# Fitting a minibinder to a Microvirga rhodanese domain

A tryptophan, with a phenylalanine next door and several leucines nearby, marks the binding site on our target, a rhodanese domain-containing protein from Microvirga. Facing it is a helical minibinder of 89 residues.

The target sequence: MSELYPLRLTGSLRAEVQAVEKAVMRAGATLLDGRSQAQFDGREKSPQVVRAGDLPGAVHLDHNGAFQPGTGRLRPIAELEQLFEPVPLGPVISYCNAGHLASTNWFVLSEVLKCPAITLYDGSMSEWTQDPGRPVATNAS

The starting binder: MSEEEKIEEIERVFYEIAKSKVLSEGTELYLLDLLRELFYGEENKEYKLEFVEAFLSDASKSDNFSEDSKEAFRLLLNAVRSYREARNQ

The predicted pose of the binder on its target:
């Protein structure tokens, strides 16, 4: 199967792993995890993710919350604003399990709500967990 | 047209939209990821197809997007619907 047209991301839209490492170390950006609650808690992981857990200090917002249940229809803007209200804005790095999956949270924040400084870590937990030297936290309390 | 030819048509339509620079790079990325999941994802193809159609239909009417963006969504939606028809035959 041929791939769809290659998308060329600029540095302004994409966070490379080095920027994520810096954010983990210095808390300079919000690390927004869009995965399921079980994956955020470290109770479950996607097959392409090497270790269960999360980026240290991550904020969780399950990406399914942006949709009317069971559909591809986004919630109205007012509901989306309320949904994202607890997320500390400023620089936000959005991620999920794997690098080629859409990050709905990134799309909603950047393209629908028009928030500045929203980047996508498309490497996500799949890339992060490949290096055993990178810290992984459990968020289960 | 065969199912595979319809996939190629969707790819061609997306490529032309991307060349025209009507959509933001962020919106292009999101659509690309949705289409990749639809065509190359492992499970739930019918659900993913309905999801993509619902998104494009809603977005093509949404005040959140410019008229040029809405037209791009309609073009892609037409191609996706044609693909769904080919699958049902």

All structures here, and all verdicts on whether binding rises, falls or holds, are computed rather than measured. Each round alters the parent sequence, meaning the best design so far, and every change is made to the binder.

Round 1. The first variant is E11Q/L32I. In helix 1, E11 hydrogen-bonds to target S2 and touches target L4, while L32 in helix 2 rests against target L4 and L7. The predicted verdict on binding is unfavorable, and the pair is dropped. The variant has no reliable modelled position on the target, so contacts cannot tell us which change is responsible.

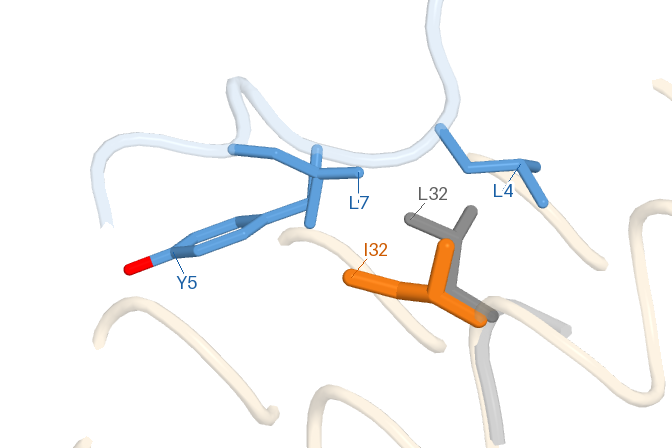
L32I near target L4, Y5 and L7, with the old side chain in gray, the new one in orange and target residues in blue. Only one of the repeated predictions is pictured each time, with dashes for its possible hydrogen bonds; only those that persist from model to model count as bonds in the text.

Round 2. A54G removes a methyl group from helix 3, where the alanine lies against target G72. Set against the parent sequence, the variant is a weaker predicted binder and is not kept. Its placement is uncertain, but glycine plausibly both gives up a small contact and loosens the helix.

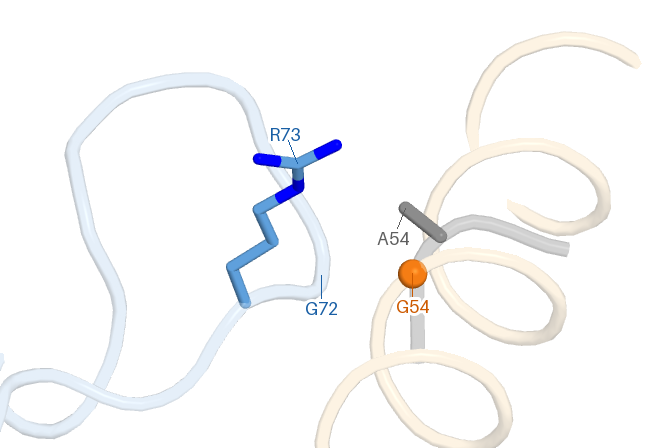
A54G beside target G72 and R73.

Round 3. Next comes L29H/Y47F. In helix 2, L29 nestles among target L7, L9 and W106, while Y47 in helix 3 only grazes target G70. The computed outcome is essentially no change, so the parent sequence stays. H29 keeps just the L9 contact, F47 has no lasting partner, and binder F51 loses touch with target T71. The contacts do not explain why these losses are tolerated.

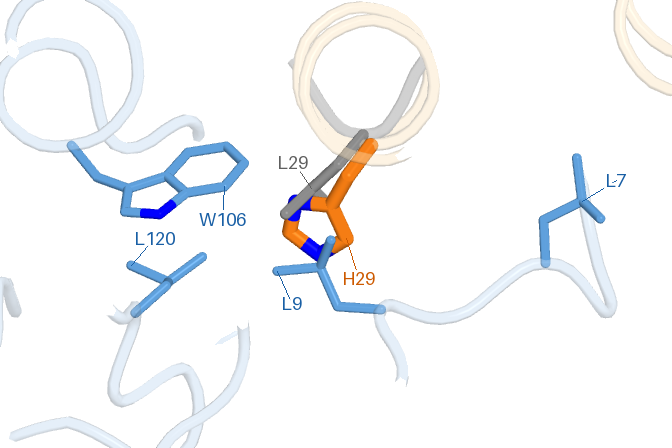
L29H among target L7, L9, W106 and L120.

Round 4. L29I/D58E alters the same leucine along with D58, a helix 3 residue that forms a salt bridge with target R73. The modelled verdict is unfavorable, and neither change is kept. No dependable complex emerges. Isoleucine branches closer to the backbone and glutamate reaches farther than aspartate, so either could upset the fit.

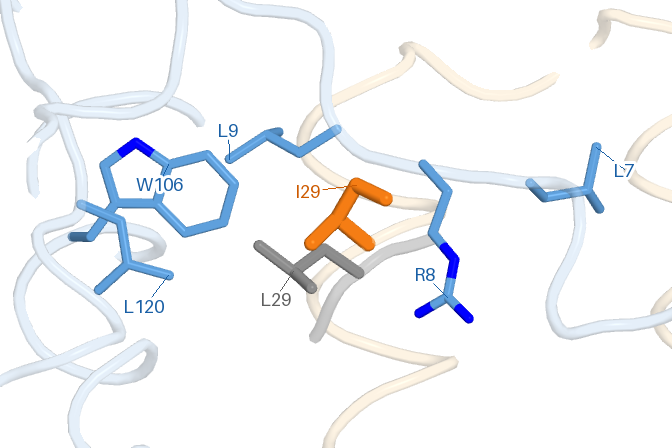
L29I with target L7, L9, W106 and L120 around it.

Round 5. G26D puts a carboxylate on helix 2, where the glycine makes only glancing contact with target L13, W106, F107 and E111. This variant is predicted to bind far more weakly than the parent sequence and is discarded. It cannot be placed with confidence. A likely reason is the cost of burying a negative charge among hydrophobic side chains and next to a glutamate.

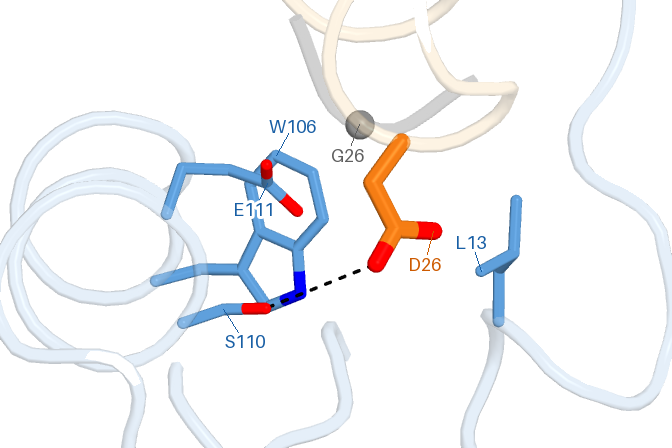
G26D facing target L13, W106, S110 and E111.

Round 6. L32M/R36P makes two changes in helix 2, where L32 touches target L4 and L7 and R36 forms a salt bridge with target E3. The outcome is a decline in predicted binding, and the parent sequence stands. There is no trustworthy structure to inspect. Proline is the natural suspect because it interrupts a helix's backbone hydrogen bonds, though it is not tested alone.

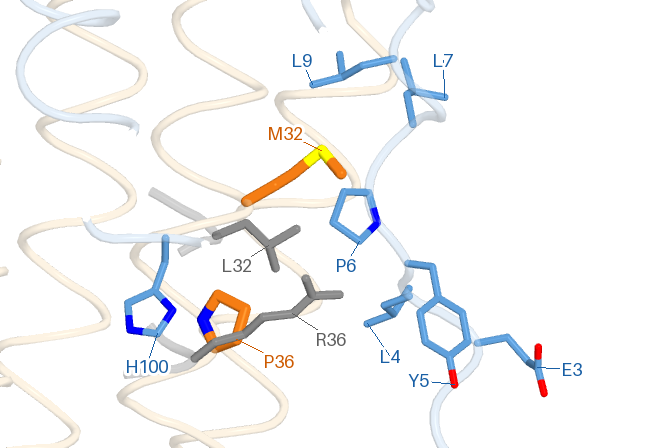
L32M/R36P near target E3, L4, L7 and H100.

Round 7. F51M replaces a helix 3 ring that leans on target F67, T71 and G72. The computed verdict is neutral, so F51 remains. Methionine still reaches F67 and G72, while elsewhere binder R36 picks up target L4 and binder Y40 lets go of target M1. A flexible hydrophobic side chain can apparently do most of the ring's job.

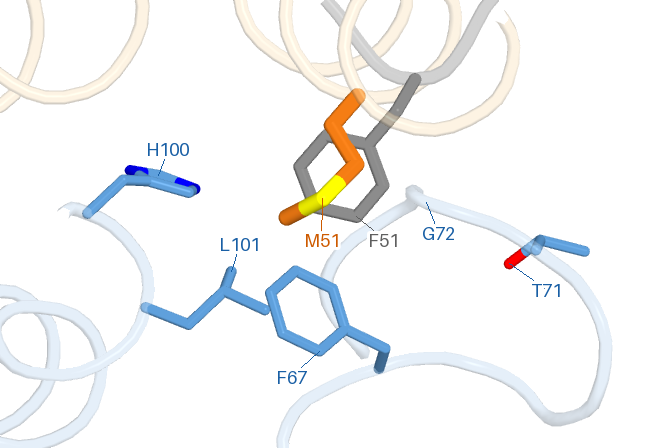
F51M next to target F67, T71 and G72.

Round 8. G26V returns to the glycine that skims target L13, W106, F107 and E111. The variant is a far stronger predicted binder and becomes the parent sequence. Valine now sits firmly against those same residues, and binder N64 gains a hydrogen bond to the backbone of target E111. Glycine probably leaves a mostly hydrophobic hollow empty. Aspartate is similar in size to valine, so their opposite results suggest that the filling needs to be nonpolar.

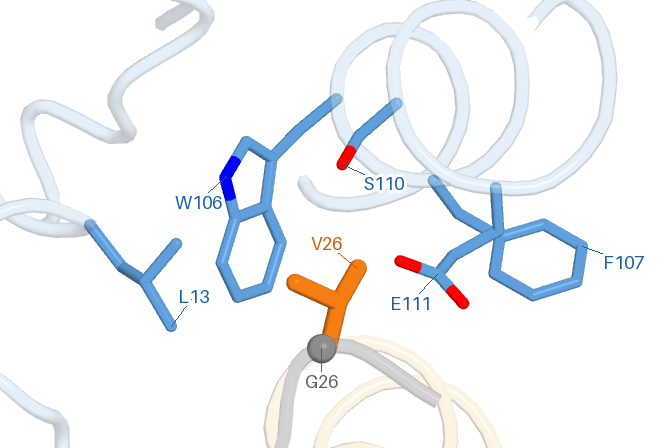
G26V facing target L13, W106, F107 and E111.

Round 9. With V26 in place, F55P changes a helix 3 residue that rests on target F107. The outcome is a steep decline in modelled binding, and the change is rejected. No convincing bound arrangement appears. Proline removes an aromatic contact and probably distorts the helix as well, and this round cannot separate the two effects.

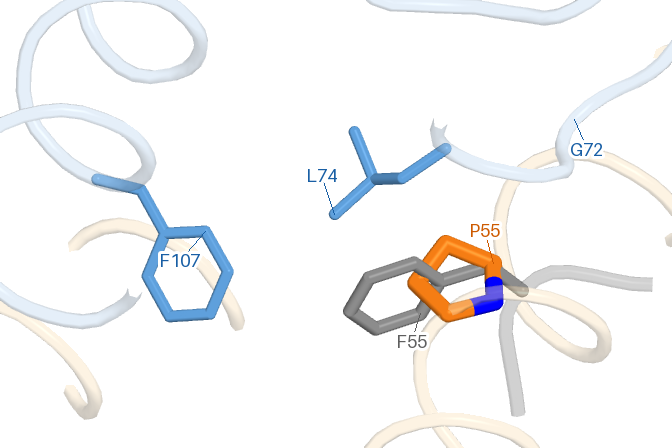
F55P near target G72, L74 and F107.

Round 10. A54D revisits the alanine that now touches both G72 and R73 of the target. The predicted verdict is favorable, and D54 joins V26 in the parent sequence. The aspartate stays against G72, hydrogen-bonds to its backbone and forms a salt bridge with R73, while binder F55 gains contact with target L74. In exchange, binder D58 loses its own bridge to R73, and binder N64 loses its links to target E111 and V112. This target loop seems to reward a side chain that meets its polar groups, whereas glycine offers it even less than alanine.

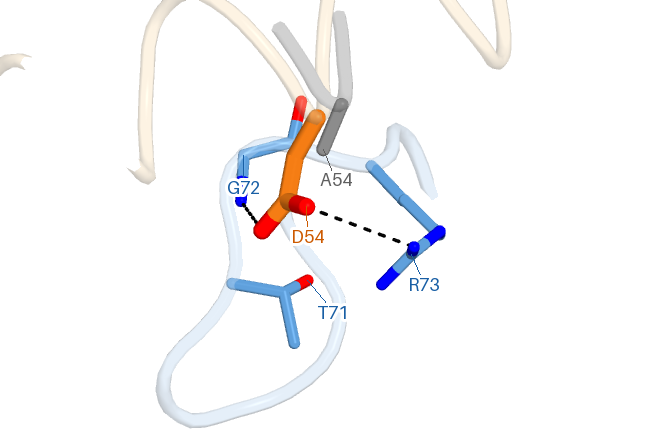
A54D beside target T71, G72 and R73.

Round 11. L32K puts a charge in place of a leucine that at this stage touches only target L4. The variant is expected to bind about as well as the parent sequence, which keeps L32. Lysine finds no stable partner, so the leucine's contact probably matters little. That hints that the accompanying changes caused the declines in rounds 1 and 6, although the parent sequence differed then.

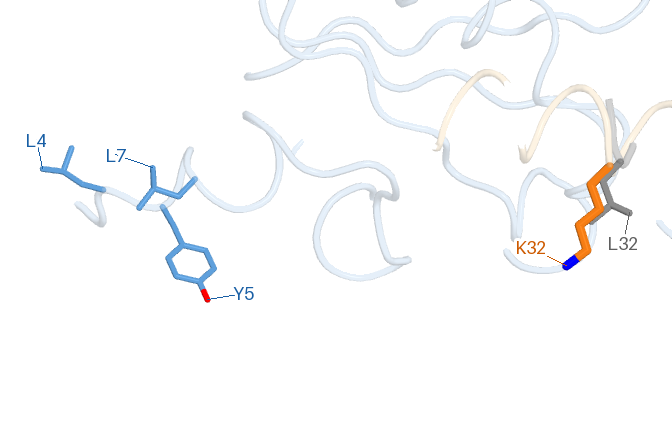
L32K alongside target L4, Y5 and L7.

Round 12. The binder receives K19R/D33Q. K19 in helix 1 has no regular contact with the target, while D33 in helix 2 touches target H100 and hydrogen-bonds to target S103. Predicted binding is about unchanged, and the pair is left behind. R19 stays unengaged, Q33 preserves both contacts and adds a hydrogen bond to the H100 backbone, and binder Y15 gains target L4. Position 33 may depend more on hydrogen bonding than on charge.

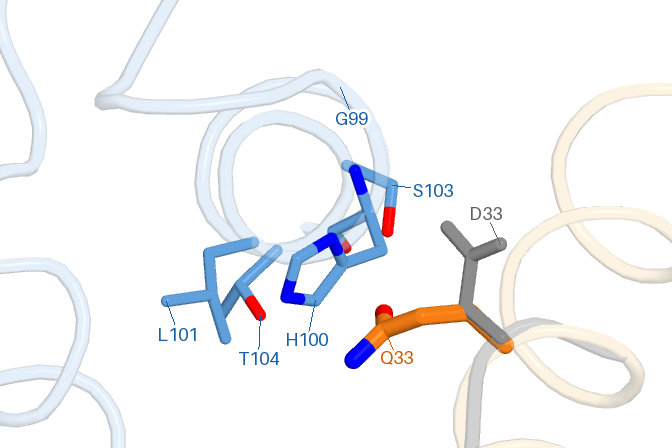
D33Q with target H100, L101 and S103 nearby.

Round 13. Y15N shrinks a helix 1 tyrosine that lies against target Y5. The modelled verdict is neutral, so the tyrosine stays. Asparagine hydrogen-bonds to the backbone of target E3 and Y5 and touches target L4 and Y5, while binder F14 also reaches L4. The new bonds may merely repay the loss of the ring and the cost of shedding water.

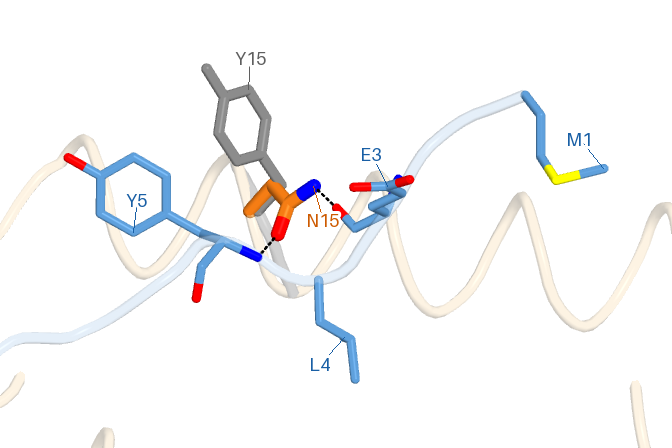
Y15N by target M1, E3, L4 and Y5.

Round 14. R36E reverses the charge of a residue that by now only brushes target L4, Y5 and P6. The variant is computed to be an equivalent binder and is not adopted. E36 makes faint contact with target H100, and binder E37 loses its hydrogen bond to that histidine. Charge at position 36 seems unimportant, which fits helix disruption as the explanation for round 6.

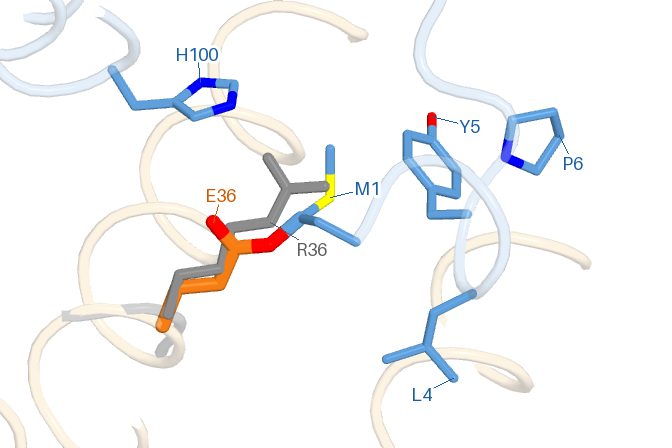
R36E near target L4, Y5, P6 and H100.

Round 15. K6A trims a helix 1 lysine that has no sustained contact with the target. The predicted outcome is no real change, and K6 is retained. Alanine is equally uninvolved, which probably explains the result. Contacts gained elsewhere, binder E25 with target T10 and binder L32 with target Y5, bring no evident benefit.

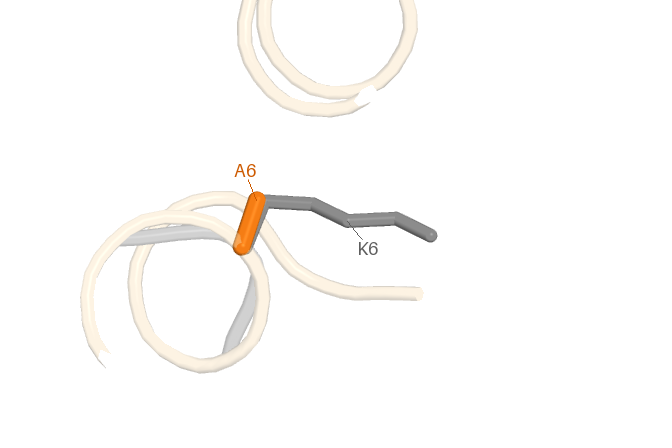
K6A, with no target residue close enough to be drawn.

Round 16. L29Y/D68K changes a leucine now touching target L9 and W106, plus a helix 4 aspartate with no steady partner on the target. The computed verdict is favorable, and both changes enter the parent sequence. Y29 holds L9 and W106 and extends to target L7, S103 and L120, while binder E25 gains contact with target T10. K68 stays out of the interface, so tyrosine is the likelier contributor, though neither change is tested alone. Its long aromatic side chain may fill space that leucine, isoleucine and histidine cannot.

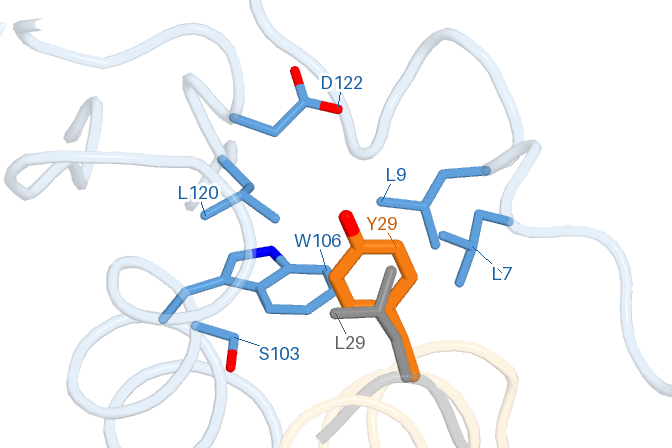
L29Y among target L7, L9, S103, W106 and L120.

Round 17. E28K flips a charge on helix 2, where the glutamate just reaches target Y5. Set against the parent sequence, the variant is an equivalent binder in the prediction, so E28 stays. Lysine merely grazes target L7, suggesting that this position is too peripheral for its charge to count.

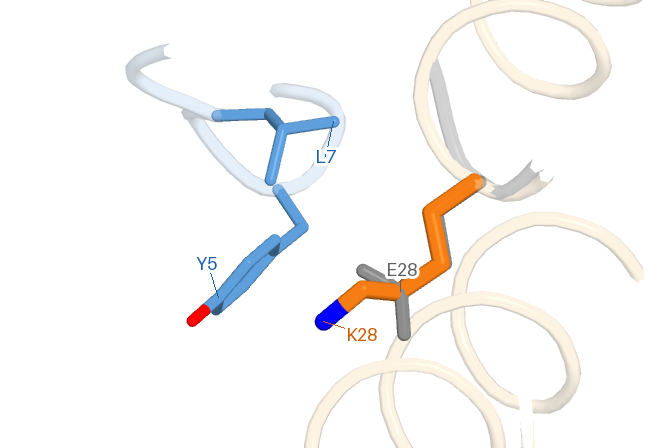
E28K near target Y5 and L7.

Round 18. Y15N appears again, this time in a parent sequence whose Y15 touches target L4. The outcome is no appreciable change in modelled binding, and it is not carried forward. Asparagine again bonds to the backbone of target E3 and Y5 and lies against target L4 and Y5. Extra hydrogen bonds to this possibly mobile end of the target seem to buy little.

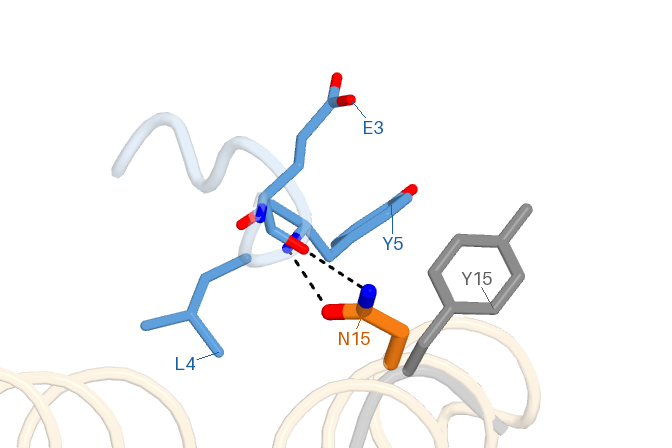
Y15N beside target E3, L4 and Y5.

The best design overall comes from round 16 and carries G26V/L29Y/A54D/D68K. It is predicted to bind far better than the starting binder, and its interface is modelled with confidence.

The final sequence: MSEEEKIEEIERVFYEIAKSKVLSEVTEYYLLDLLRELFYGEENKEYKLEFVEDFLSDASKSDNFSEKSKEAFRLLLNAVRSYREARNQ

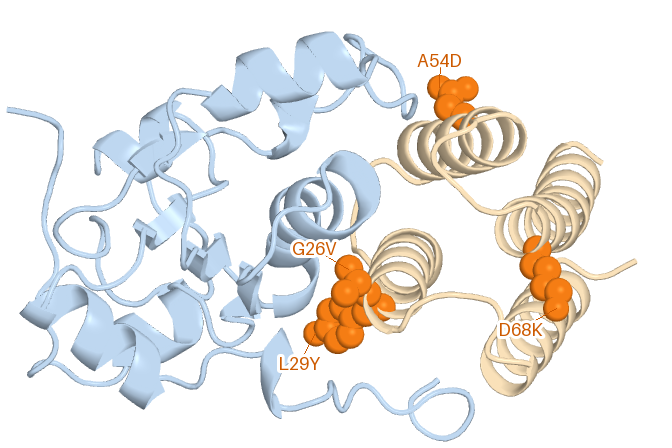
The whole final complex, with the target in pale blue, the binder in pale orange and the side chains that differ from the start as orange spheres.

So what does this target want? The predictions favor a binder whose helix 2 fills the hydrophobic surface around target W106 and F107. The clearest preference is for a compact nonpolar side chain, valine, at binder position 26. A large aromatic at position 29 also looks favored, though that evidence comes from a paired change. Binder Y30, F55 and F65 gather around target F107, and hydrogen bonds line the edges: binder S24 and T27 to target E111, binder E25 to target T10, and binder D33 to target S103.

On helix 3, the predictions favor aspartate at position 54 and accept phenylalanine or methionine at 51. In the final model D54 keeps its hydrogen bond to the backbone of target G72 but not its salt bridge, so the backbone bond looks the more durable feature. Binder positions 6, 15, 28, 32 and 36 each tolerate a very different side chain without predicted gain. The things to avoid are a negative charge at 26, glycine at 54 and proline within the helices that face the target.